How can a binder cover hydrophobic side chains that lie among charged and polar ones? The target, an integration host factor-like helix-two turn-helix domain-containing protein from Actinomycetota, offers a mostly helical site where tryptophan, leucine and isoleucine mix with glutamates and an arginine.

Target: MSPAPARTPEQRADALARALQSRQERARLRQALRDRTISPVEVIRGAEENPLWASFRVLWLLESVPGIGPARAERIMERLGIARSRRLQGLGERQRAALIDQFGGAA

Starting nanobody: QVQLQESGGGLVQAGGSLRLSCAASGSIGYIISMGWYRQAPGKQRELVAVIKSGTTNYADSVKGRFTISRDNAKNTVYLQMDSLRPEDTAVYYCNARIYGRSAGEYWGQGTQVTVSS

In silico complex, binder last:
Amino acid sequence: MSPAPARTPEQRADALARALQSRQERARLRQALRDRTISPVEVIRGAEENPLWASFRVLWLLESVPGIGPARAERIMERLGIARSRRLQGLGERQRAALIDQFGGAA
Amino acid sequence: QVQLQESGGGLVQAGGSLRLSCAASGSIGYIISMGWYRQAPGKQRELVAVIKSGTTNYADSVKGRFTISRDNAKNTVYLQMDSLRPEDTAVYYCNARIYGRSAGEYWGQGTQVTVSS
């Protein structure tokens, strides 16, 4: 059994650059959520088209919403039956709908 | 109510450089992507370069010669075009996709780039 191939220096540099870009974009999105220039519902729905967003944790999204602190975010996760490590891409259909309803997304 | 304004086009000799700018103005929510397309006479509009969620993509024909960058504070995207060739002659269009306030896809009016031999 062979181990996975080691990354080349170029591959390590590329991975670091992508990690830094992802961190920067996550920070930009968080600020927009806190400033209310984008809604959490838009992020949940937009994750289907945006792989970076799909990779974000549900807990992180909740904690980014004004008025939802860590304790409230955890209670929402427990109430909806969503594991702490769950990412947006891993939400089942019922869980996604329930999460959207948390923010009044249905008219 | 979002307007995209391109600038920086013009006439340049082959091997030369140009820098295009495109500023978004208006009631703007969250810009997910900004980029550049081009259309030469008699051809279909084609992607040149785009920044989406911090990741850049380039058309194969411009890789290594063009560099896209974005200033989020100014809602502006730039295209640095080096080692220009006559086949780069086209109208260059700015594109943006926006979530939130004024959500949608927007296009600029275009700026002419002409590269002479």

All structures and binding outcomes here are computed, and none comes from an experiment. Numbering runs sequentially along each chain, with no antibody scheme. Each design makes one mutation in the reference, the best nanobody so far.

## Design 1: Y30->R

In CDR1, Y30 hydrogen-bonds to target R28 and lies against R28, L29, A32, I38 and W53. What happens with arginine here?

Result: The mutation is predicted to be strongly deleterious, and no reliable pose emerges. A positive charge probably suits neither the hydrophobic patch nor target R28.

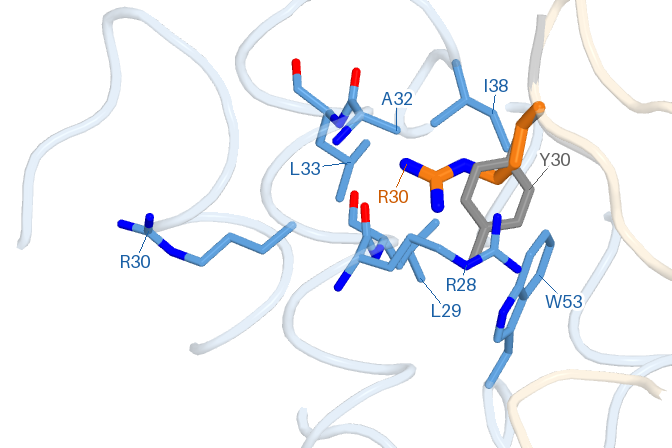
Y30->R overlaid on the reference pose, with the old side chain gray, the new one orange, and target residues, including R28, L29, I38 and W53, blue. The close-ups each come from a single predicted structure, whose polar contacts are dashed; the discussion ignores those that don't recur across predictions.

## Design 2: R101->H

R101 in CDR3 only grazes target T37. How does histidine compare?

Result: It comes out far behind in the prediction, with no dependable placement. So slight an original contact does not explain the loss.

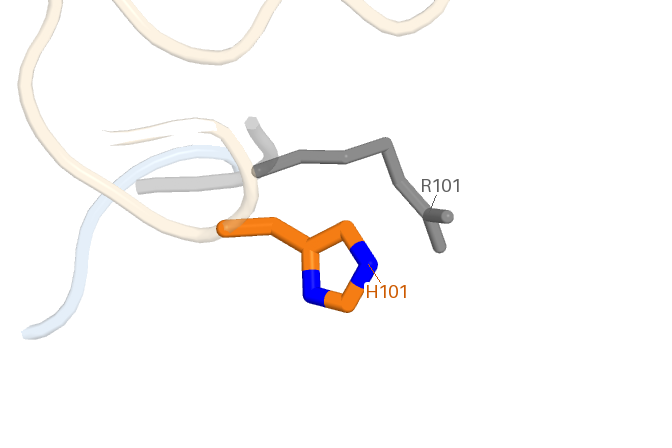
R101->H overlaid on the reference pose, with no target residue close enough to draw.

## Design 3: S53->H

S53 in CDR2 rests against target L52. What does an imidazole ring do here?

Result: The calculation strongly disfavors it and cannot place the nanobody with confidence. Histidine may be too bulky for this spot.

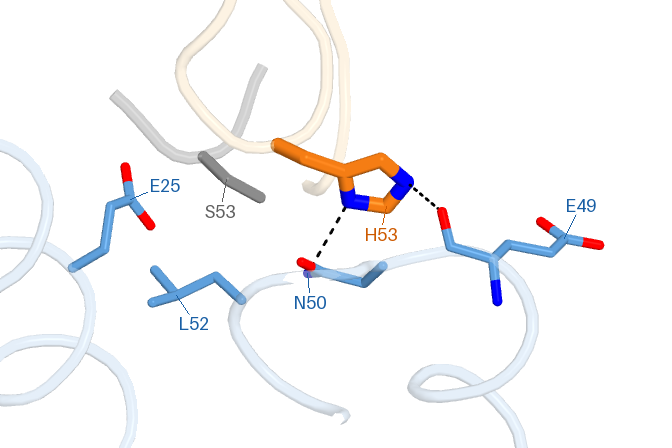
S53->H with target E25, E49, N50 and L52.

## Design 4: I31->T

I31 in CDR1 hydrogen-bonds through its backbone to target R28. Does a smaller, polar side chain matter?

Result: Threonine is predicted to impair binding severely, leaving the pose uncertain. It could offer the same backbone bond, so the contacts give no explanation.

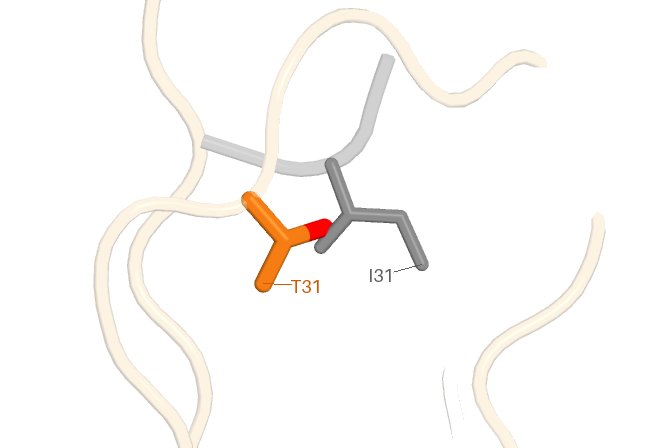
I31->T, with no target residue near enough to show.

## Design 5: I32->F

I32 in CDR1 contacts target N50 and W53. How does an aromatic ring fare?

Result: The mutation is predicted to be beneficial, and this design becomes the reference. F32 keeps both contacts and adds target G46 and E49, so the ring probably fills the surface better. Binder S53 shifts from target L52 to E25, and binder Y99 reaches target E42. Hydrogen bonds from binder I31 to target R28 and from binder Y99 to target N50 are lost.

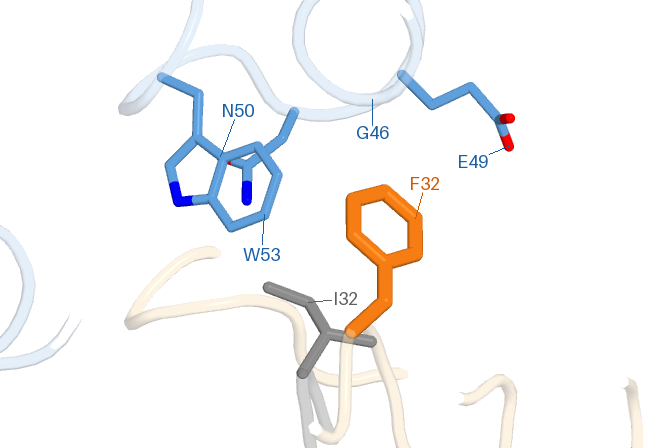
I32->F with target G46, E49, N50 and W53.

## Design 6: Y30->I

Y30 still bonds to target R28 and covers the hydrophobic patch beside it. What follows from an aliphatic replacement?

Result: The modelled interaction gets much weaker. I30 reaches only target A32, and binder N72 leaves target R28, although binder S53 gains a hydrogen bond to target E25. Hydrophobicity seems insufficient without tyrosine's reach and hydrogen bond.

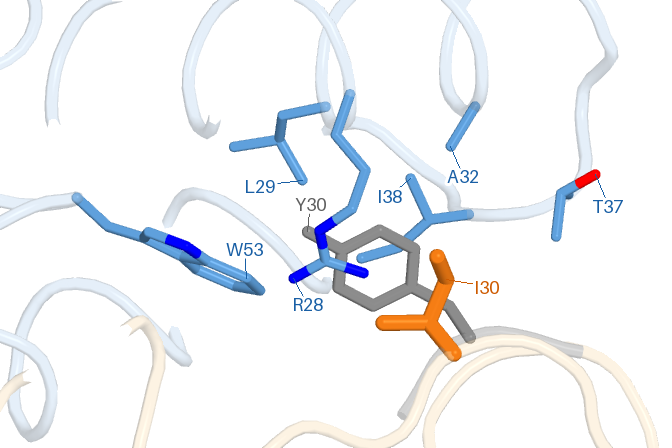
Y30->I with target R28, L29, A32, T37, I38 and W53.

## Design 7: F32->R

F32 lies against target G46, E49, N50 and W53. What does a positive charge do near that glutamate?

Result: This design falls far behind in the prediction. Binder R32 and K52 form salt bridges with target E49, but binder R97 loses its own, K52 loses its bond to the E49 backbone, and S53 leaves target E25. The new charge pairs apparently cannot replace the ring's packing.

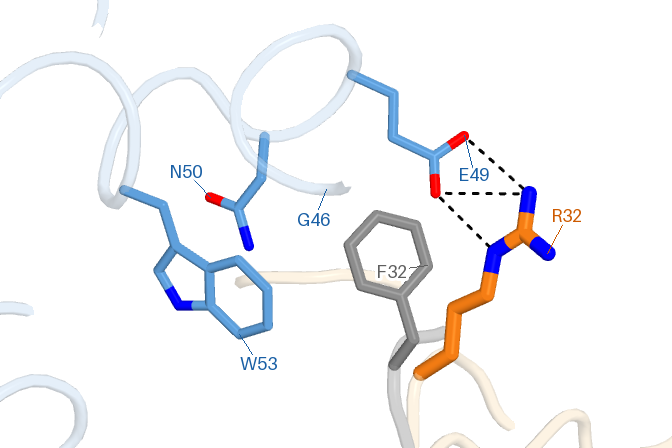
F32->R with target G46, E49, N50 and W53.

## Design 8: S53->Y

S53 now touches target E25 and hydrogen-bonds to target W53. How does tyrosine compare?

Result: It is strongly disfavored by the calculation, with no trustworthy pose. Together with histidine, this suggests little room for a ring.

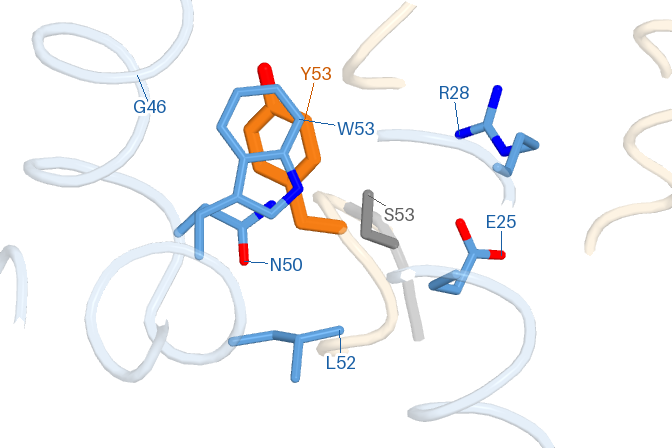
S53->Y overlaid on the reference pose, with target residues including E25, N50, L52 and W53.

## Design 9: Y99->K

Y99 in CDR3 sits against target I38, E42, G46 and W53. What is the effect of lysine on this partly acidic surface?

Result: The mutation is predicted to impair binding greatly, and the complex has no convincing arrangement. A thin, charged chain probably cannot cover the surface as the ring does.

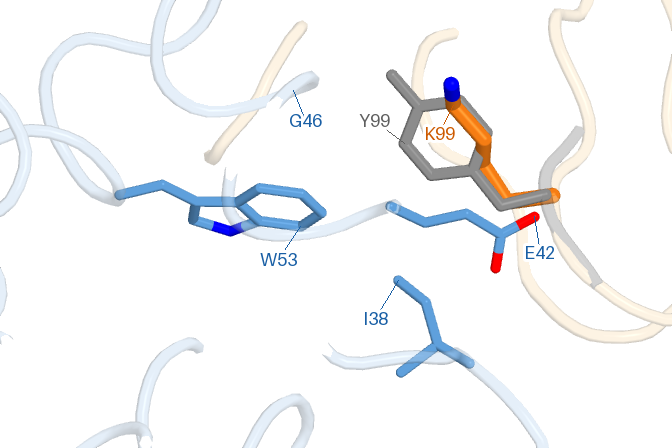
Y99->K overlaid on the reference pose, with target I38, E42, G46 and W53.

## Design 10: G100->A

The backbone of G100 in CDR3 hydrogen-bonds to target E42. What difference does a methyl group make?

Result: Alanine is predicted to be highly deleterious and yields no reliable pose. The loop may need glycine's small size or its unusual backbone angles.

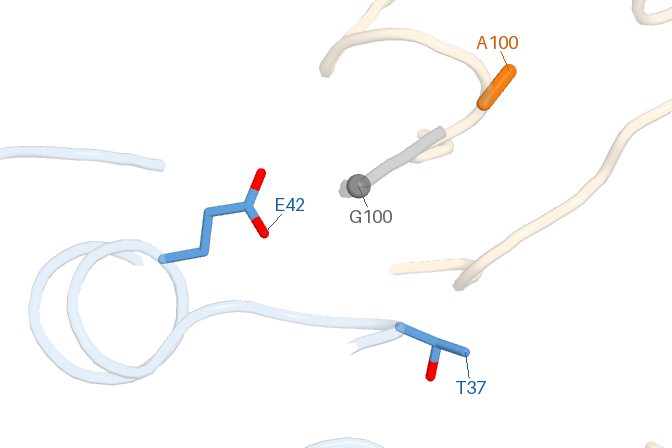
G100->A overlaid on the reference pose, with target T37 and E42.

## Design 11: G29->H

G29 in CDR1 just brushes target T37. What happens when it gains a side chain?

Result: The modelled interaction gets weaker. H29 makes the same marginal contact, while target R28 loses its hydrogen bond with binder Y30 and its contact with binder N72. The cost appears indirect, perhaps through a shift of the loop.

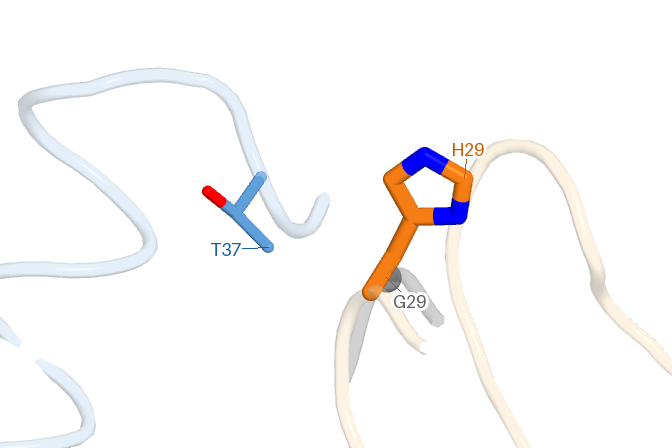
G29->H with target T37.

## Design 12: R97->P

R97 in CDR3 forms a salt bridge with target E49. How does proline fare?

Result: The prediction puts it far behind, without a settled pose. Proline removes the charge and restricts the backbone, and either could be responsible.

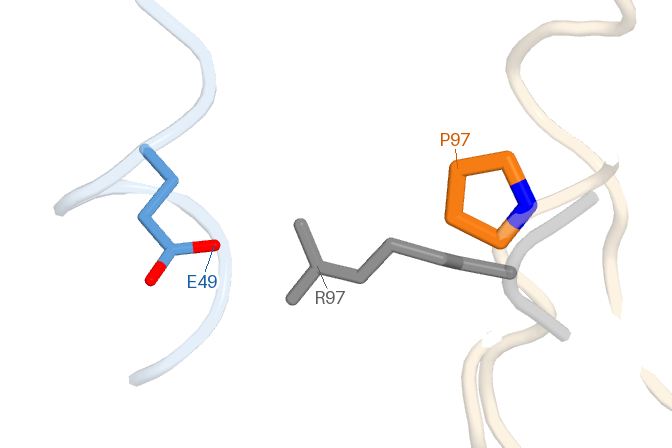
R97->P with target E49.

## Design 13: G54->D

G54 in CDR2 has only faint contact with target Q21 and E25. What does a short acidic side chain do here?

Result: Aspartate is predicted to improve binding and joins F32 in the reference. D54 meets target Q21, S22 and L52 and hydrogen-bonds to S22. Binder S53 regains target L52, and framework R70 forms a salt bridge with target E25. These additions probably anchor this edge of the interface.

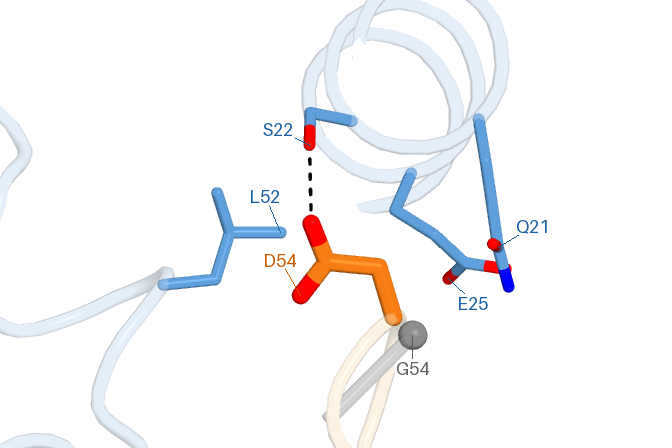
G54->D with target Q21, S22, E25 and L52.

## Design 14: Y99->R

Y99 still covers target I38, E42, G46 and W53. How does arginine, with its flat charged tip, compare?

Result: The calculation strongly disfavors it. R99 makes a salt bridge with target E49 but retains only I38 of the old contacts, and binder S53 loses its bond to target W53. As with lysine, charge seems a poor trade for the ring.

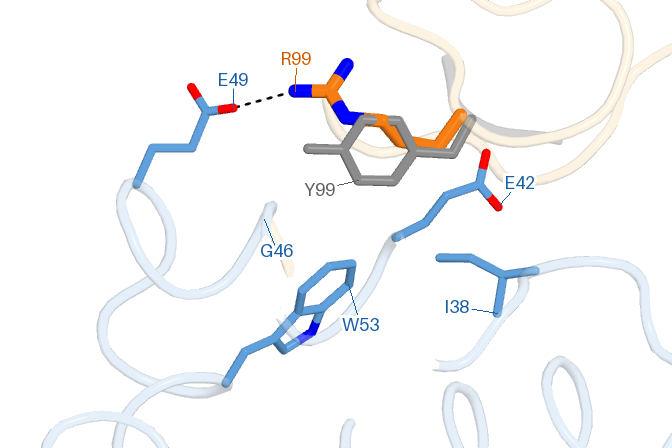
Y99->R with target I38, E42, G46, E49 and W53.

## Design 15: Y99->F

What happens if Y99, lying on those same target residues, loses only its hydroxyl?

Result: The change is predicted to be about neutral, and the reference keeps tyrosine. F99 preserves the contacts with target I38, E42, G46 and W53, suggesting that the ring does the work.

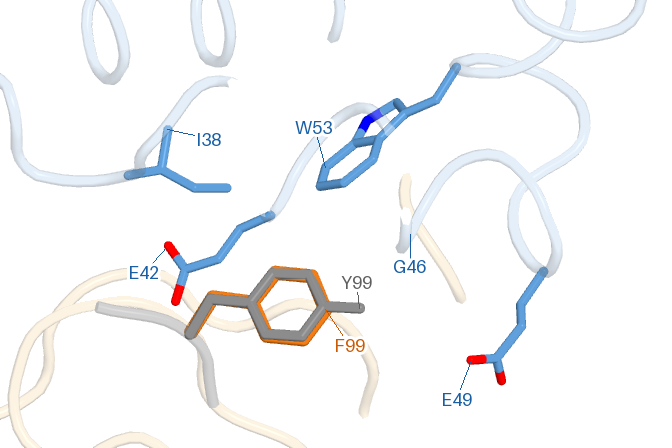
Y99->F with target I38, E42, G46, E49 and W53.

## Design 16: Y30->E

Y30 bonds to target R28 and spans L29, A32, I38 and W53. What does a negative charge do beside that arginine?

Result: Predicted binding is much weaker, with no credible pose. As with arginine and isoleucine, the likely cost is the loss of broad aromatic packing.

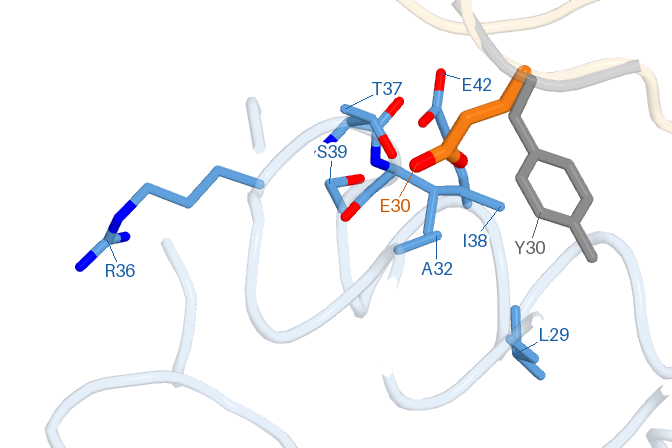
Y30->E overlaid on the reference pose, with target residues including L29, A32, I38 and E42.

## Design 17: G100->S

G100 retains its backbone bond to target E42. How does a small polar residue fare?

Result: Serine comes out far behind in the prediction, its placement unresolved. This echoes alanine and suggests that even a small side chain disturbs the loop.

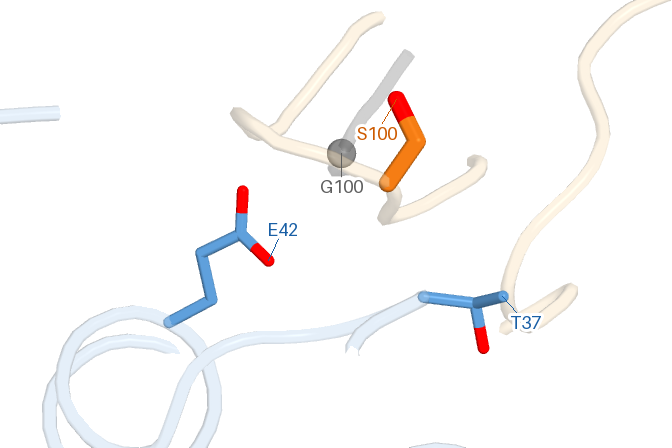
G100->S with target T37 and E42.

## Design 18: D54->E

D54 contacts target Q21, S22 and L52, with a hydrogen bond to S22. What does an extra methylene change?

Result: Glutamate is disfavored by the calculation. E54 still touches target Q21 and S22 but loses the hydrogen bond and L52. It also comes up against target E25, where the like charges probably repel.

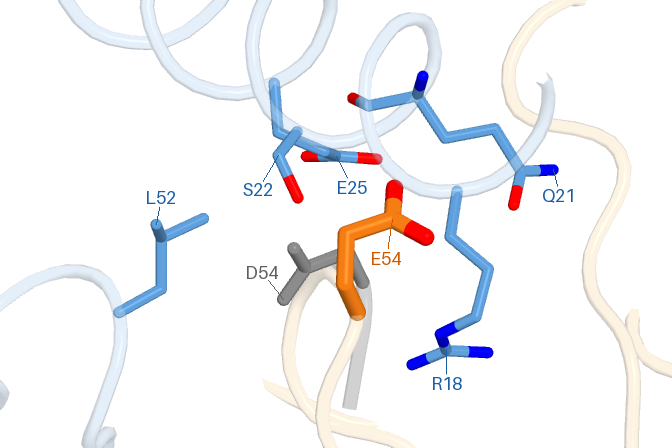
D54->E with target R18, Q21, S22, E25 and L52.

## What the predictions favor

The best design is I32->F + G54->D, which comes out far ahead of the starting nanobody and has a confidently predicted interface.

Final nanobody: QVQLQESGGGLVQAGGSLRLSCAASGSIGYIFSMGWYRQAPGKQRELVAVIKSDTTNYADSVKGRFTISRDNAKNTVYLQMDSLRPEDTAVYYCNARIYGRSAGEYWGQGTQVTVSS

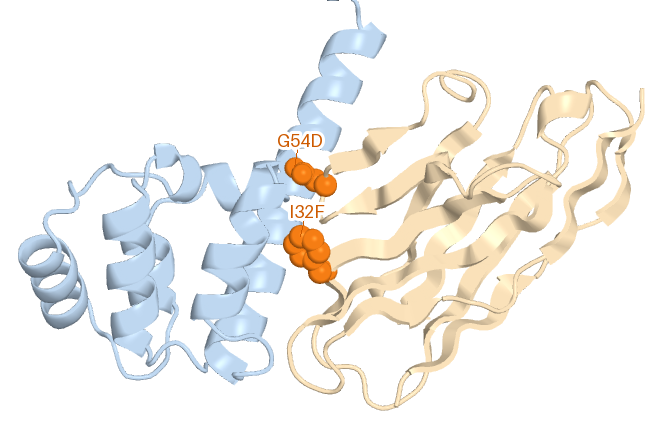
The final complex, with the target pale blue, the binder pale orange and the side chains from I32->F + G54->D as orange spheres.

The predictions favor aromatic rings at binder positions 30, 32 and 99, gathered around target W53. Tyrosine suits position 30, where it also bonds to target R28, phenylalanine suits 32, and either serves at 99.

Around this core they favor well-placed polar groups: a small serine at 53, an aspartate at 54 that bonds to target S22, and glycine at 100 with its backbone bond to target E42. Binder K52 and R97 engage target E49, while framework R70 and N72 engage target E25.

The calculations argue against trading a core ring for a charge, even when a salt bridge forms. They also disfavor isoleucine at 30, rings at 53, a longer acid at 54, proline at 97 and side chains at 100. Binder G29, I31 and R101 are best kept too: they make little contact, yet the mutation tried at each is predicted to impair binding.